# Substitutions in an antibody Fv directed at a DUF2922 domain-containing protein

The target was a DUF2922 domain-containing protein from Synergistota.

Target sequence: MKTLRMIFNTADDDRWVLSLRYPKDDITAAEVETAMQTIVDNDVFVSGPVSIAGAEIVDRTVTELL

Starting Fv, with heavy (HC) and light (LC) chains each numbered sequentially: VH: EVQLLQSGAELVRPGALVKLSCKASGFNLSLYYMHWVKQRPEQGLEWFGWILPLLVPTIYDPKFQGKASITADTSSNTAYLQLSSLTSEDTAVYYCAGRSIFNPDSQYWGQGTSVTVSS VL: DVLMTQTPLSLPVSLGDQASISCRSSQSLVDDDGDTYLEWYLQKPGQSPKLLIYKASNLASGVPDRFSGSGSGTDFTLKISRVEAEDLGVYYCFQNQDSVATFGGGTKLEIK

A model of the two together, with the target as the first chain:
């Protein structure tokens, strides 16, 4: 199972992570950056994201043996 | 004033193609999972597929793959459902629904679009 | 596809009664993140579905607290402590633990 982790800086000098399930296999950094910038630009939270800090794909596989 | 507004009712012949629209107002469609749901007359809800523009591939229930094409245009803030090779089995109300990427509690449903495939 | 089985198909009640609706999934709805991807919806006649419960037990905003959800894994229950007239309609469970989501078959809550 792949998860896209979008990591933001907040106004309080802190970090905020938004995780999305099922990212597309051919996702590009440009697409992720565009989506993250949209989130920053549309922020309505008091202490919400003010800038992009990073992004990562986490890929976890479980093989059930029993 | 936050809403999903779906296109008007369609009366079409078998074999035709129809494209239904779902326009978001008051929120950015790019920040919402957009899904499509079919409901035949006096029947239950049937999930078709899901899109999150740019980040998530269009995901279909396999039984609708080839029948349905789900797309979104972020510049017009509109999601689309295209149905091809229409038969009487496609006569239904089609709903769009958006769920916020931030919080599953934040959801909006369109009013539904009635598609009638006359025989 | 994940099979979602609701019981009963029809639930006749008197106003003021407690109602209980069951939903069973063919696989665990607990995902890698530890969350349970089970939702409950109400569809009133002539209306779009409305979210009642998300993540199995969380009450959606604006939904009266007479509604509650419970369960985990594969077995889930929606309860209405005191049925009111505005609660009548068809209830659906819904899973999105798998990328291909599915609804249950529905349970019609109606007056005896």

All structures and changes in binding were computed, not measured.

## Trial 1: HC Tyr33→Lys and Phe102→Trp

HC Tyr33→Lys with Phe102→Trp seemed to do nothing to predicted binding, and the starting design remained the template. In CDR-H3, Phe102 had lain against the target's hydrophobic Trp16, Leu18, Ile39 and Phe45, whereas the larger indole reached only Val44 and Phe45. In CDR-H1, lysine gave up the faint contact of Tyr33 with target Leu20 and Arg21. These losses carried no evident net cost.

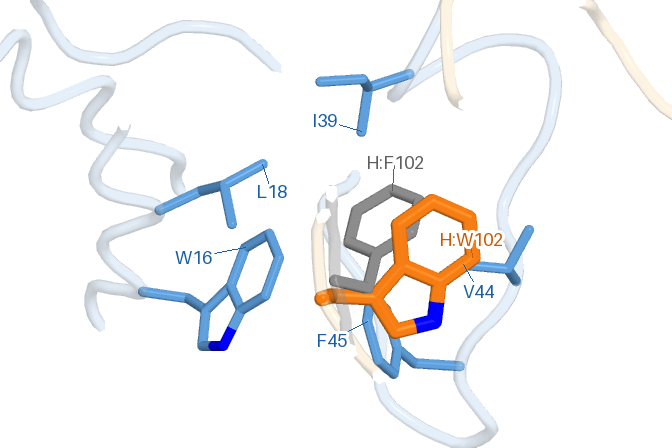
HC Phe102→Trp beside target Trp16, Leu18, Ile39, Val44 and Phe45, with the old side chain gray, the new one orange and target residues blue. The close-ups each come from a single predicted structure, whose polar contacts are dashed; only those that persist from model to model count as bonds in the text.

## Trial 2: HC Leu52→Ile; LC Asp32→Thr and Tyr37→Ile

Relative to the template, HC Leu52→Ile with LC Asp32→Thr and Tyr37→Ile lowered predicted affinity and was not retained. The variant could not be placed reliably, so its contacts are unknown. In CDR-L1, Asp32 had formed a salt bridge with target Arg60, and Tyr37 had rested against Arg21. Removing the charge or the ring may have mattered more than altering Leu52 in CDR-H2, which only grazed target Leu20.

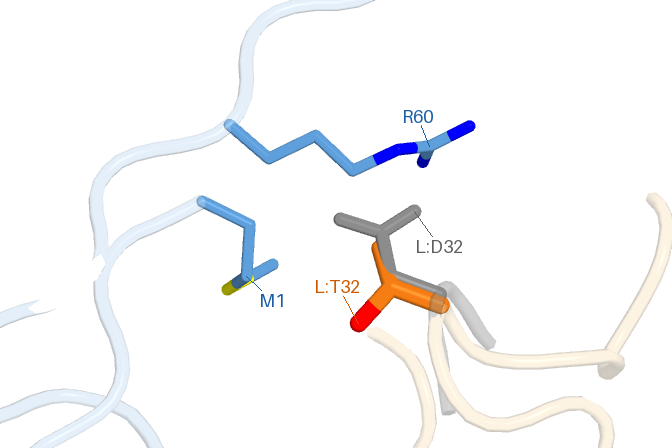
LC Asp32→Thr near target Met1 and Arg60, with the variant superimposed on the template's pose.

## Trial 3: HC Leu54→Phe and Ile59→Leu; LC Tyr37→Val

The substitutions HC Leu54→Phe, HC Ile59→Leu and LC Tyr37→Val reduced predicted affinity and were discarded. Again, no dependable binding pose emerged. Neither CDR-H2 residue had touched the target consistently. As in trial 2, a short branched side chain replaced the ring facing target Arg21, a possible but unisolated cause.

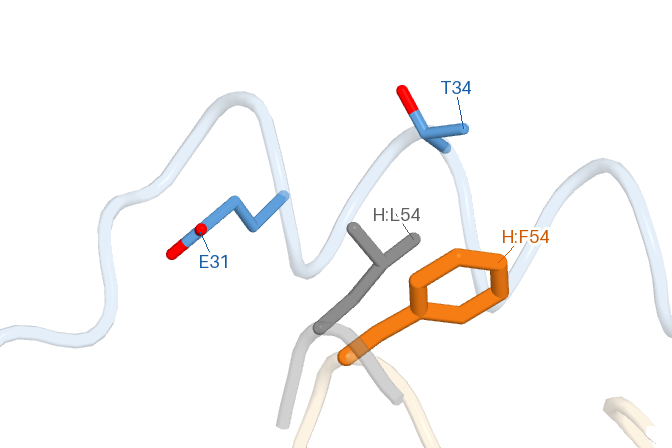
HC Leu54→Phe near target Glu31 and Thr34.

## Trial 4: HC Tyr33→His and Val56→Asp

Computed against the template, HC Tyr33→His with Val56→Asp was strongly positive for binding, and the variant became the new template. The contacts explain little of this. His33 merely brushed target Leu20, and Asp56 in CDR-H2 made no persistent contact where valine had skimmed Arg21 and Tyr22. Nearby, HC Leu54 gained packing against target Ile39, while HC Leu55 lost its backbone hydrogen bond to Lys24, suggesting that the loop had resettled.

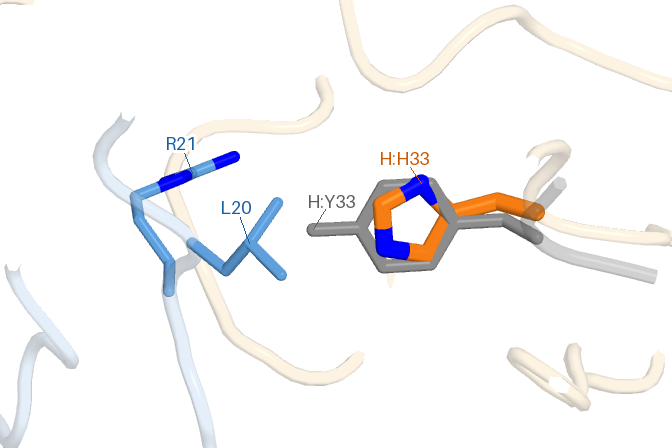
HC Tyr33→His beside target Leu20 and Arg21.

## Trial 5: HC Leu31→Val; LC Asp31→Glu and Asp32→Glu

Once HC Leu31→Val, LC Asp31→Glu and LC Asp32→Glu were introduced, the Fv became a tighter binder in the prediction, and all three were carried forward. In CDR-H1, Val31 lay against target Phe45 rather than the polar Asn42, plausibly a better partner for an aliphatic group. HC Asn28 also moved from Asn42 to Phe45, and HC Phe102 reached Val46, although HC Leu54 left Thr38 and Ile39.

In CDR-L1, the longer Glu31 kept the salt bridge to target Arg21 and added Met1. Glu32 still touched Arg60, but without a salt bridge in this model.

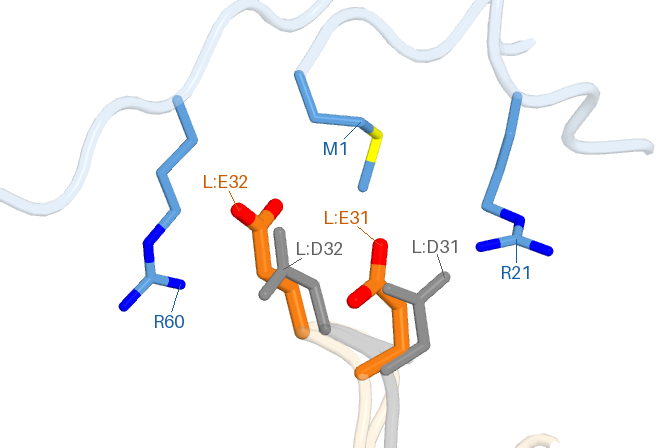
LC Asp31→Glu and Asp32→Glu with target Met1, Arg21 and Arg60.

## Trial 6: HC Leu55→Phe and Asp56→His; LC Asp98→Thr

Taken together, HC Leu55→Phe, HC Asp56→His and LC Asp98→Thr appeared to disfavor predicted binding strongly, and the template was kept. Leu55 had contacted target Ile27 and Ala35, whereas phenylalanine extended among Leu4, Met6, Leu20, Ala35 and Ile39. His56 and Thr98 (CDR-L3) remained peripheral. HC Asn28 and Val31 lost target Phe45, and HC Trp50 lost Tyr22, so the bulky ring may have gained its contacts by displacing the Fv.

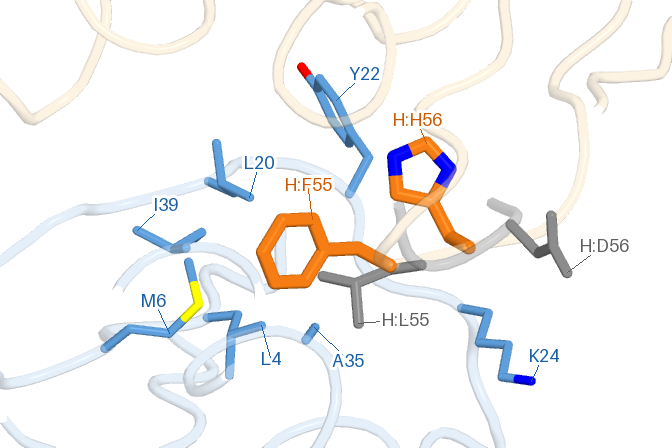
HC Leu55→Phe and Asp56→His with target Leu4, Met6, Leu20, Tyr22, Lys24, Ala35 and Ile39.

## Trial 7: LC Glu31→Trp and Ser99→Met

LC Glu31→Trp with Ser99→Met seemed to leave predicted binding unchanged and was not adopted. Tryptophan gave up the salt bridge to target Arg21 but lay across Met1, Arg21 and Tyr22, perhaps compensating with surface contact. In CDR-L3, Met99 preserved both the packing and the backbone hydrogen bond with target Tyr22.

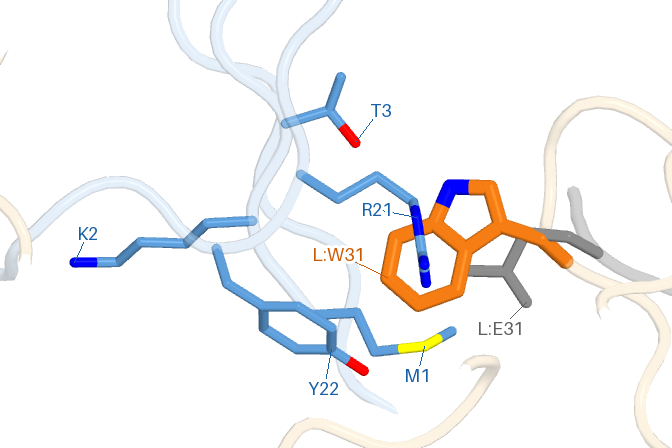
LC Glu31→Trp with target Met1, Lys2, Thr3, Arg21 and Tyr22.

## Trial 8: HC Pro57→Asn; LC Tyr37→Trp

Relative to the template, HC Pro57→Asn with LC Tyr37→Trp raised predicted affinity, and both were carried forward. In CDR-H2, proline had simply rested on target Lys24. Asparagine touched Pro23 and Lys24 and hydrogen-bonded to the backbone of Tyr22 and Lys24, its amide apparently suiting this loop. Trp37 maintained an aromatic face against target Arg21. HC Leu55 also regained a backbone hydrogen bond to Lys24, and HC Leu54 returned to Thr38 and Ile39.

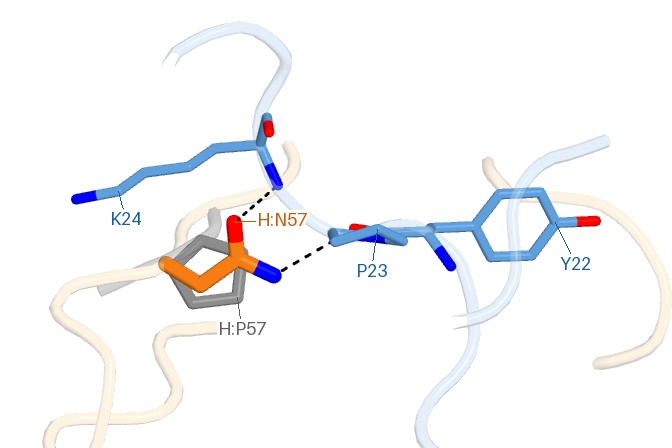
HC Pro57→Asn beside target Tyr22, Pro23 and Lys24.

## Trial 9: HC Asn57→Ile; LC Trp37→Gln

The substitutions HC Asn57→Ile and LC Trp37→Gln greatly reduced predicted affinity and were discarded. Isoleucine still touched target Pro23 and Lys24 but, lacking a polar side chain, lost the hydrogen bonds to that loop. The neighboring HC Asp56 also lost its backbone bond to Lys24, and Gln37 did not maintain contact with Arg21. Either substitution could have contributed.

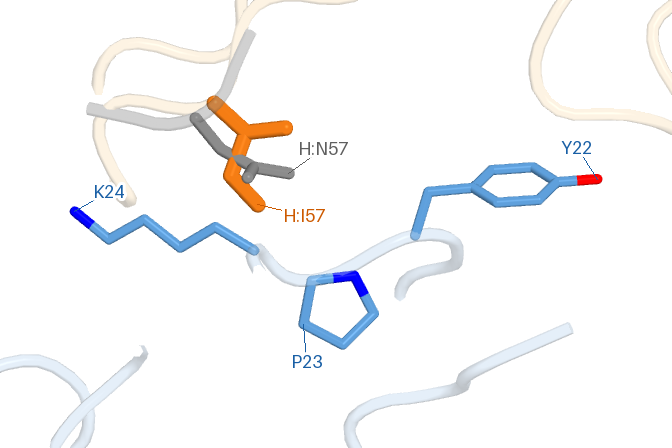
HC Asn57→Ile beside target Tyr22, Pro23 and Lys24.

## Trial 10: HC Val31→Leu and Leu54→Lys; LC Ser99→Leu

Computed against the template, HC Val31→Leu and Leu54→Lys with LC Ser99→Leu were negative for binding and were not retained. Leu31 left target Phe45 and only brushed Thr38 and Ile39. On the target helix, Lys54 kept Ala35 and Thr38 and hydrogen-bonded to the latter, but lost Ile39. Since Leu99 preserved the Tyr22 contacts, the lost hydrophobic packing of the HC seemed the likelier cause.

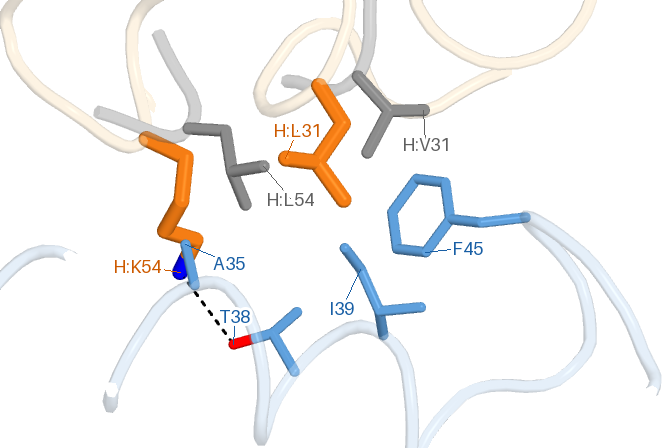
HC Leu54→Lys and Val31→Leu with target Ala35, Thr38, Ile39 and Phe45.

## Trial 11: HC Val31→Ile; LC Ser99→Asp

With HC Val31→Ile and LC Ser99→Asp introduced, the Fv was predicted to be neither tighter nor weaker, and the template stood. Isoleucine, β-branched like valine, stayed against target Phe45. Asp99 kept both interactions with target Tyr22, as expected if this position acts mainly through its backbone.

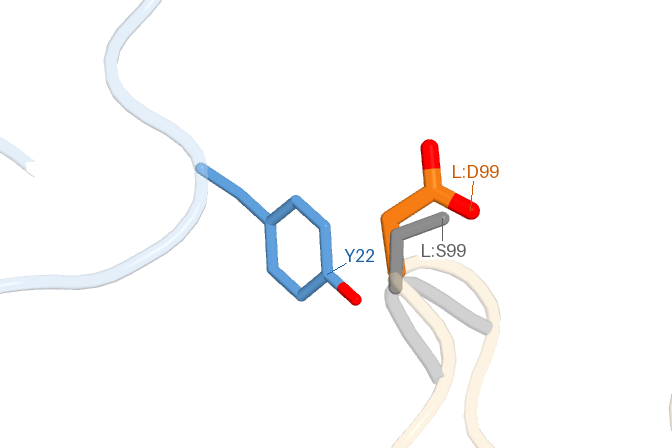
LC Ser99→Asp beside target Tyr22.

## Trial 12: HC Ser106→Glu; LC Glu32→Asp and Ser99→Ala

Taken together, HC Ser106→Glu, LC Glu32→Asp and LC Ser99→Ala appeared neutral for predicted binding and were not adopted. Position 106 in CDR-H3 made no lasting contact with either side chain. Glu32 formed a salt bridge with target Arg60 in this template, and the shorter aspartate did likewise. Even alanine at 99 retained the contacts with target Tyr22.

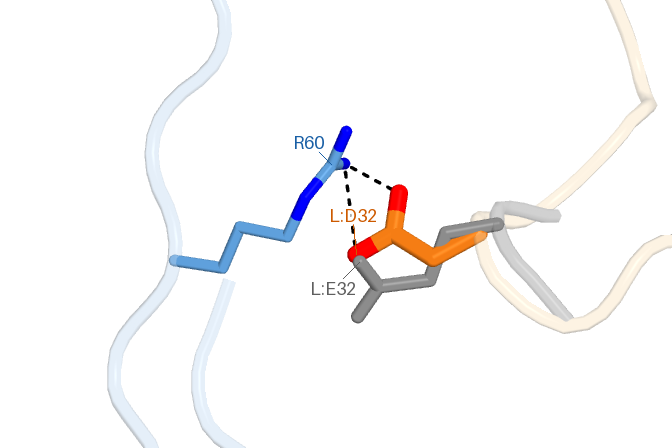
LC Glu32→Asp beside target Arg60.

## Trial 13: HC Asp56→Arg, Ile59→Leu and Phe102→Trp

HC Asp56→Arg, Ile59→Leu and Phe102→Trp seemed to hurt predicted binding, so the template was kept. Arg56 preserved the backbone hydrogen bond to target Lys24, though it brought like charges near each other, and Leu59 stayed on Tyr22. Trp102 held target Phe45 and Val46 but lost Trp16, Leu18 and Ile39. A similar loss had accompanied a neutral result in trial 1, so tryptophan cannot be blamed with confidence.

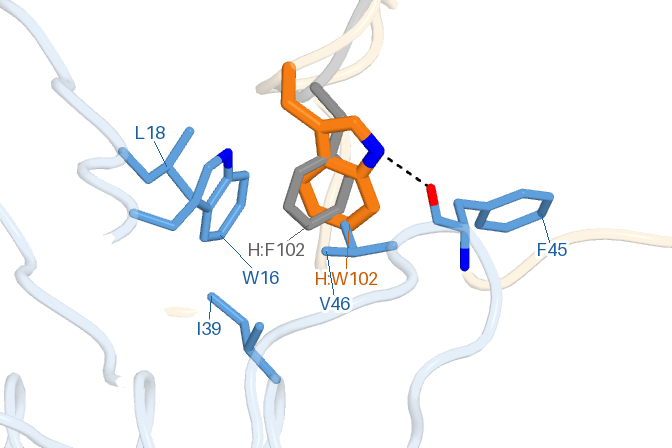
HC Phe102→Trp with target Trp16, Leu18, Ile39, Phe45 and Val46.

## Trial 14: HC Leu54→Ile, Ile101→Leu and Phe102→Tyr

Relative to the template, HC Leu54→Ile, Ile101→Leu and Phe102→Tyr sharply lowered predicted affinity and were discarded. Ile54 stayed on the target helix, and Leu101 in CDR-H3 stayed on Leu18 and Leu20. Tyr102, however, retained only target Phe45, possibly because its hydroxyl was poorly accommodated in the nonpolar patch. HC Asn28 and Val31 also lost Phe45, with Val31 moving to Val44.

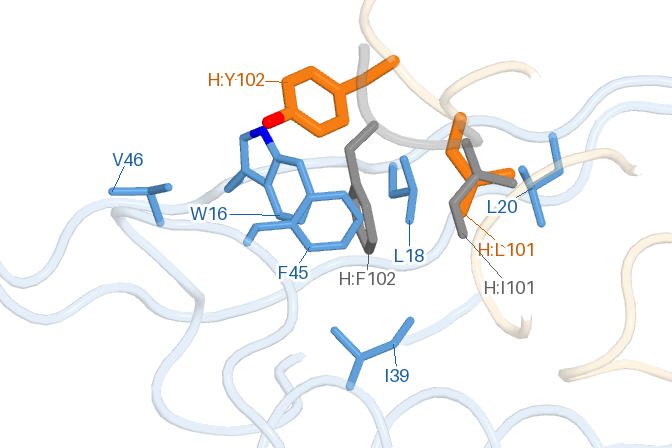
HC Phe102→Tyr and Ile101→Leu with target Trp16, Leu18, Leu20, Ile39, Phe45 and Val46.

## Trial 15: HC Ile59→Tyr and Ile101→Phe; LC Trp37→Gln

The substitutions HC Ile59→Tyr, HC Ile101→Phe and LC Trp37→Gln were neutral with respect to predicted affinity and were not adopted. Tyr59 remained on target Tyr22, while Phe101 added Met6 and Ser19 to its contacts with Leu18 and Leu20. Gln37 again lost Arg21. Either the added packing offset that loss, or the ring at LC 37 was dispensable here, which would implicate HC Asn57→Ile in trial 9.

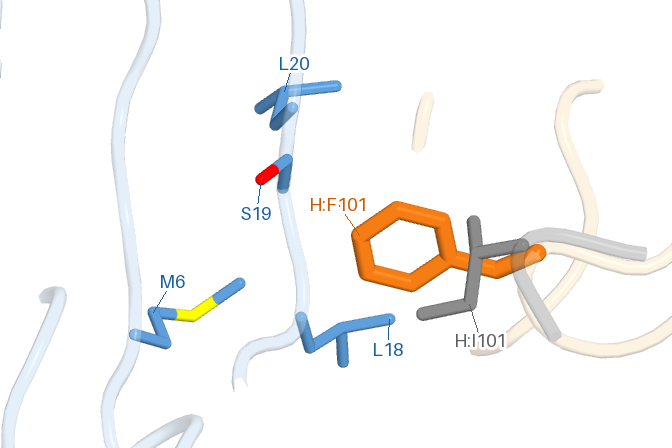
HC Ile101→Phe with target Met6, Leu18, Ser19 and Leu20.

## The final design and the preferences of the target

The best design came from trial 8. It carried HC Leu31→Val, Tyr33→His, Val56→Asp and Pro57→Asn, together with LC Asp31→Glu, Asp32→Glu and Tyr37→Trp. Its interface was confidently modelled, and it was predicted to bind far better than the starting Fv.

Final sequence: VH: EVQLLQSGAELVRPGALVKLSCKASGFNLSVYHMHWVKQRPEQGLEWFGWILPLLDNTIYDPKFQGKASITADTSSNTAYLQLSSLTSEDTAVYYCAGRSIFNPDSQYWGQGTSVTVSS VL: DVLMTQTPLSLPVSLGDQASISCRSSQSLVEEDGDTWLEWYLQKPGQSPKLLIYKASNLASGVPDRFSGSGSGTDFTLKISRVEAEDLGVYYCFQNQDSVATFGGGTKLEIK

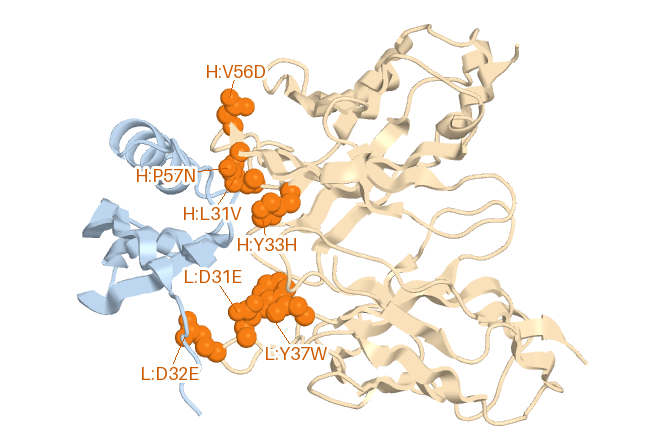
The final complex, with the target pale blue, the Fv pale orange and side chains that differ from the start shown as orange spheres.

Because substitutions were always combined, preferences at single positions remain inferences. On the target's hydrophobic surface, the predictions favored phenylalanine at HC 102 against Trp16, Leu18, Ile39, Phe45 and Val46, and isoleucine or phenylalanine at HC 101 against Leu18 and Leu20. They also favored leucines at HC 54 and 55 along the helix, and valine or isoleucine at HC 31 against Phe45.

At the target's Tyr22–Lys24 loop, the predictions favored hydrogen bonding from HC Asn57, supported by the backbones of HC 55 and 56 and LC 97 and 99, the last tolerating varied side chains. HC His33 and Asp56 were worth keeping as a pair. Target Arg21 and Arg60 suited acidic residues at LC 31 and 32, although tryptophan was tolerated at 31. An aromatic at LC 37 suited Arg21 without appearing essential.

The predictions argued most strongly against combinations containing phenylalanine at HC 55, isoleucine at HC 57 or tyrosine at HC 102. They also disfavored those with lysine at HC 54, a basic residue at HC 56, or a short aliphatic side chain at LC 37.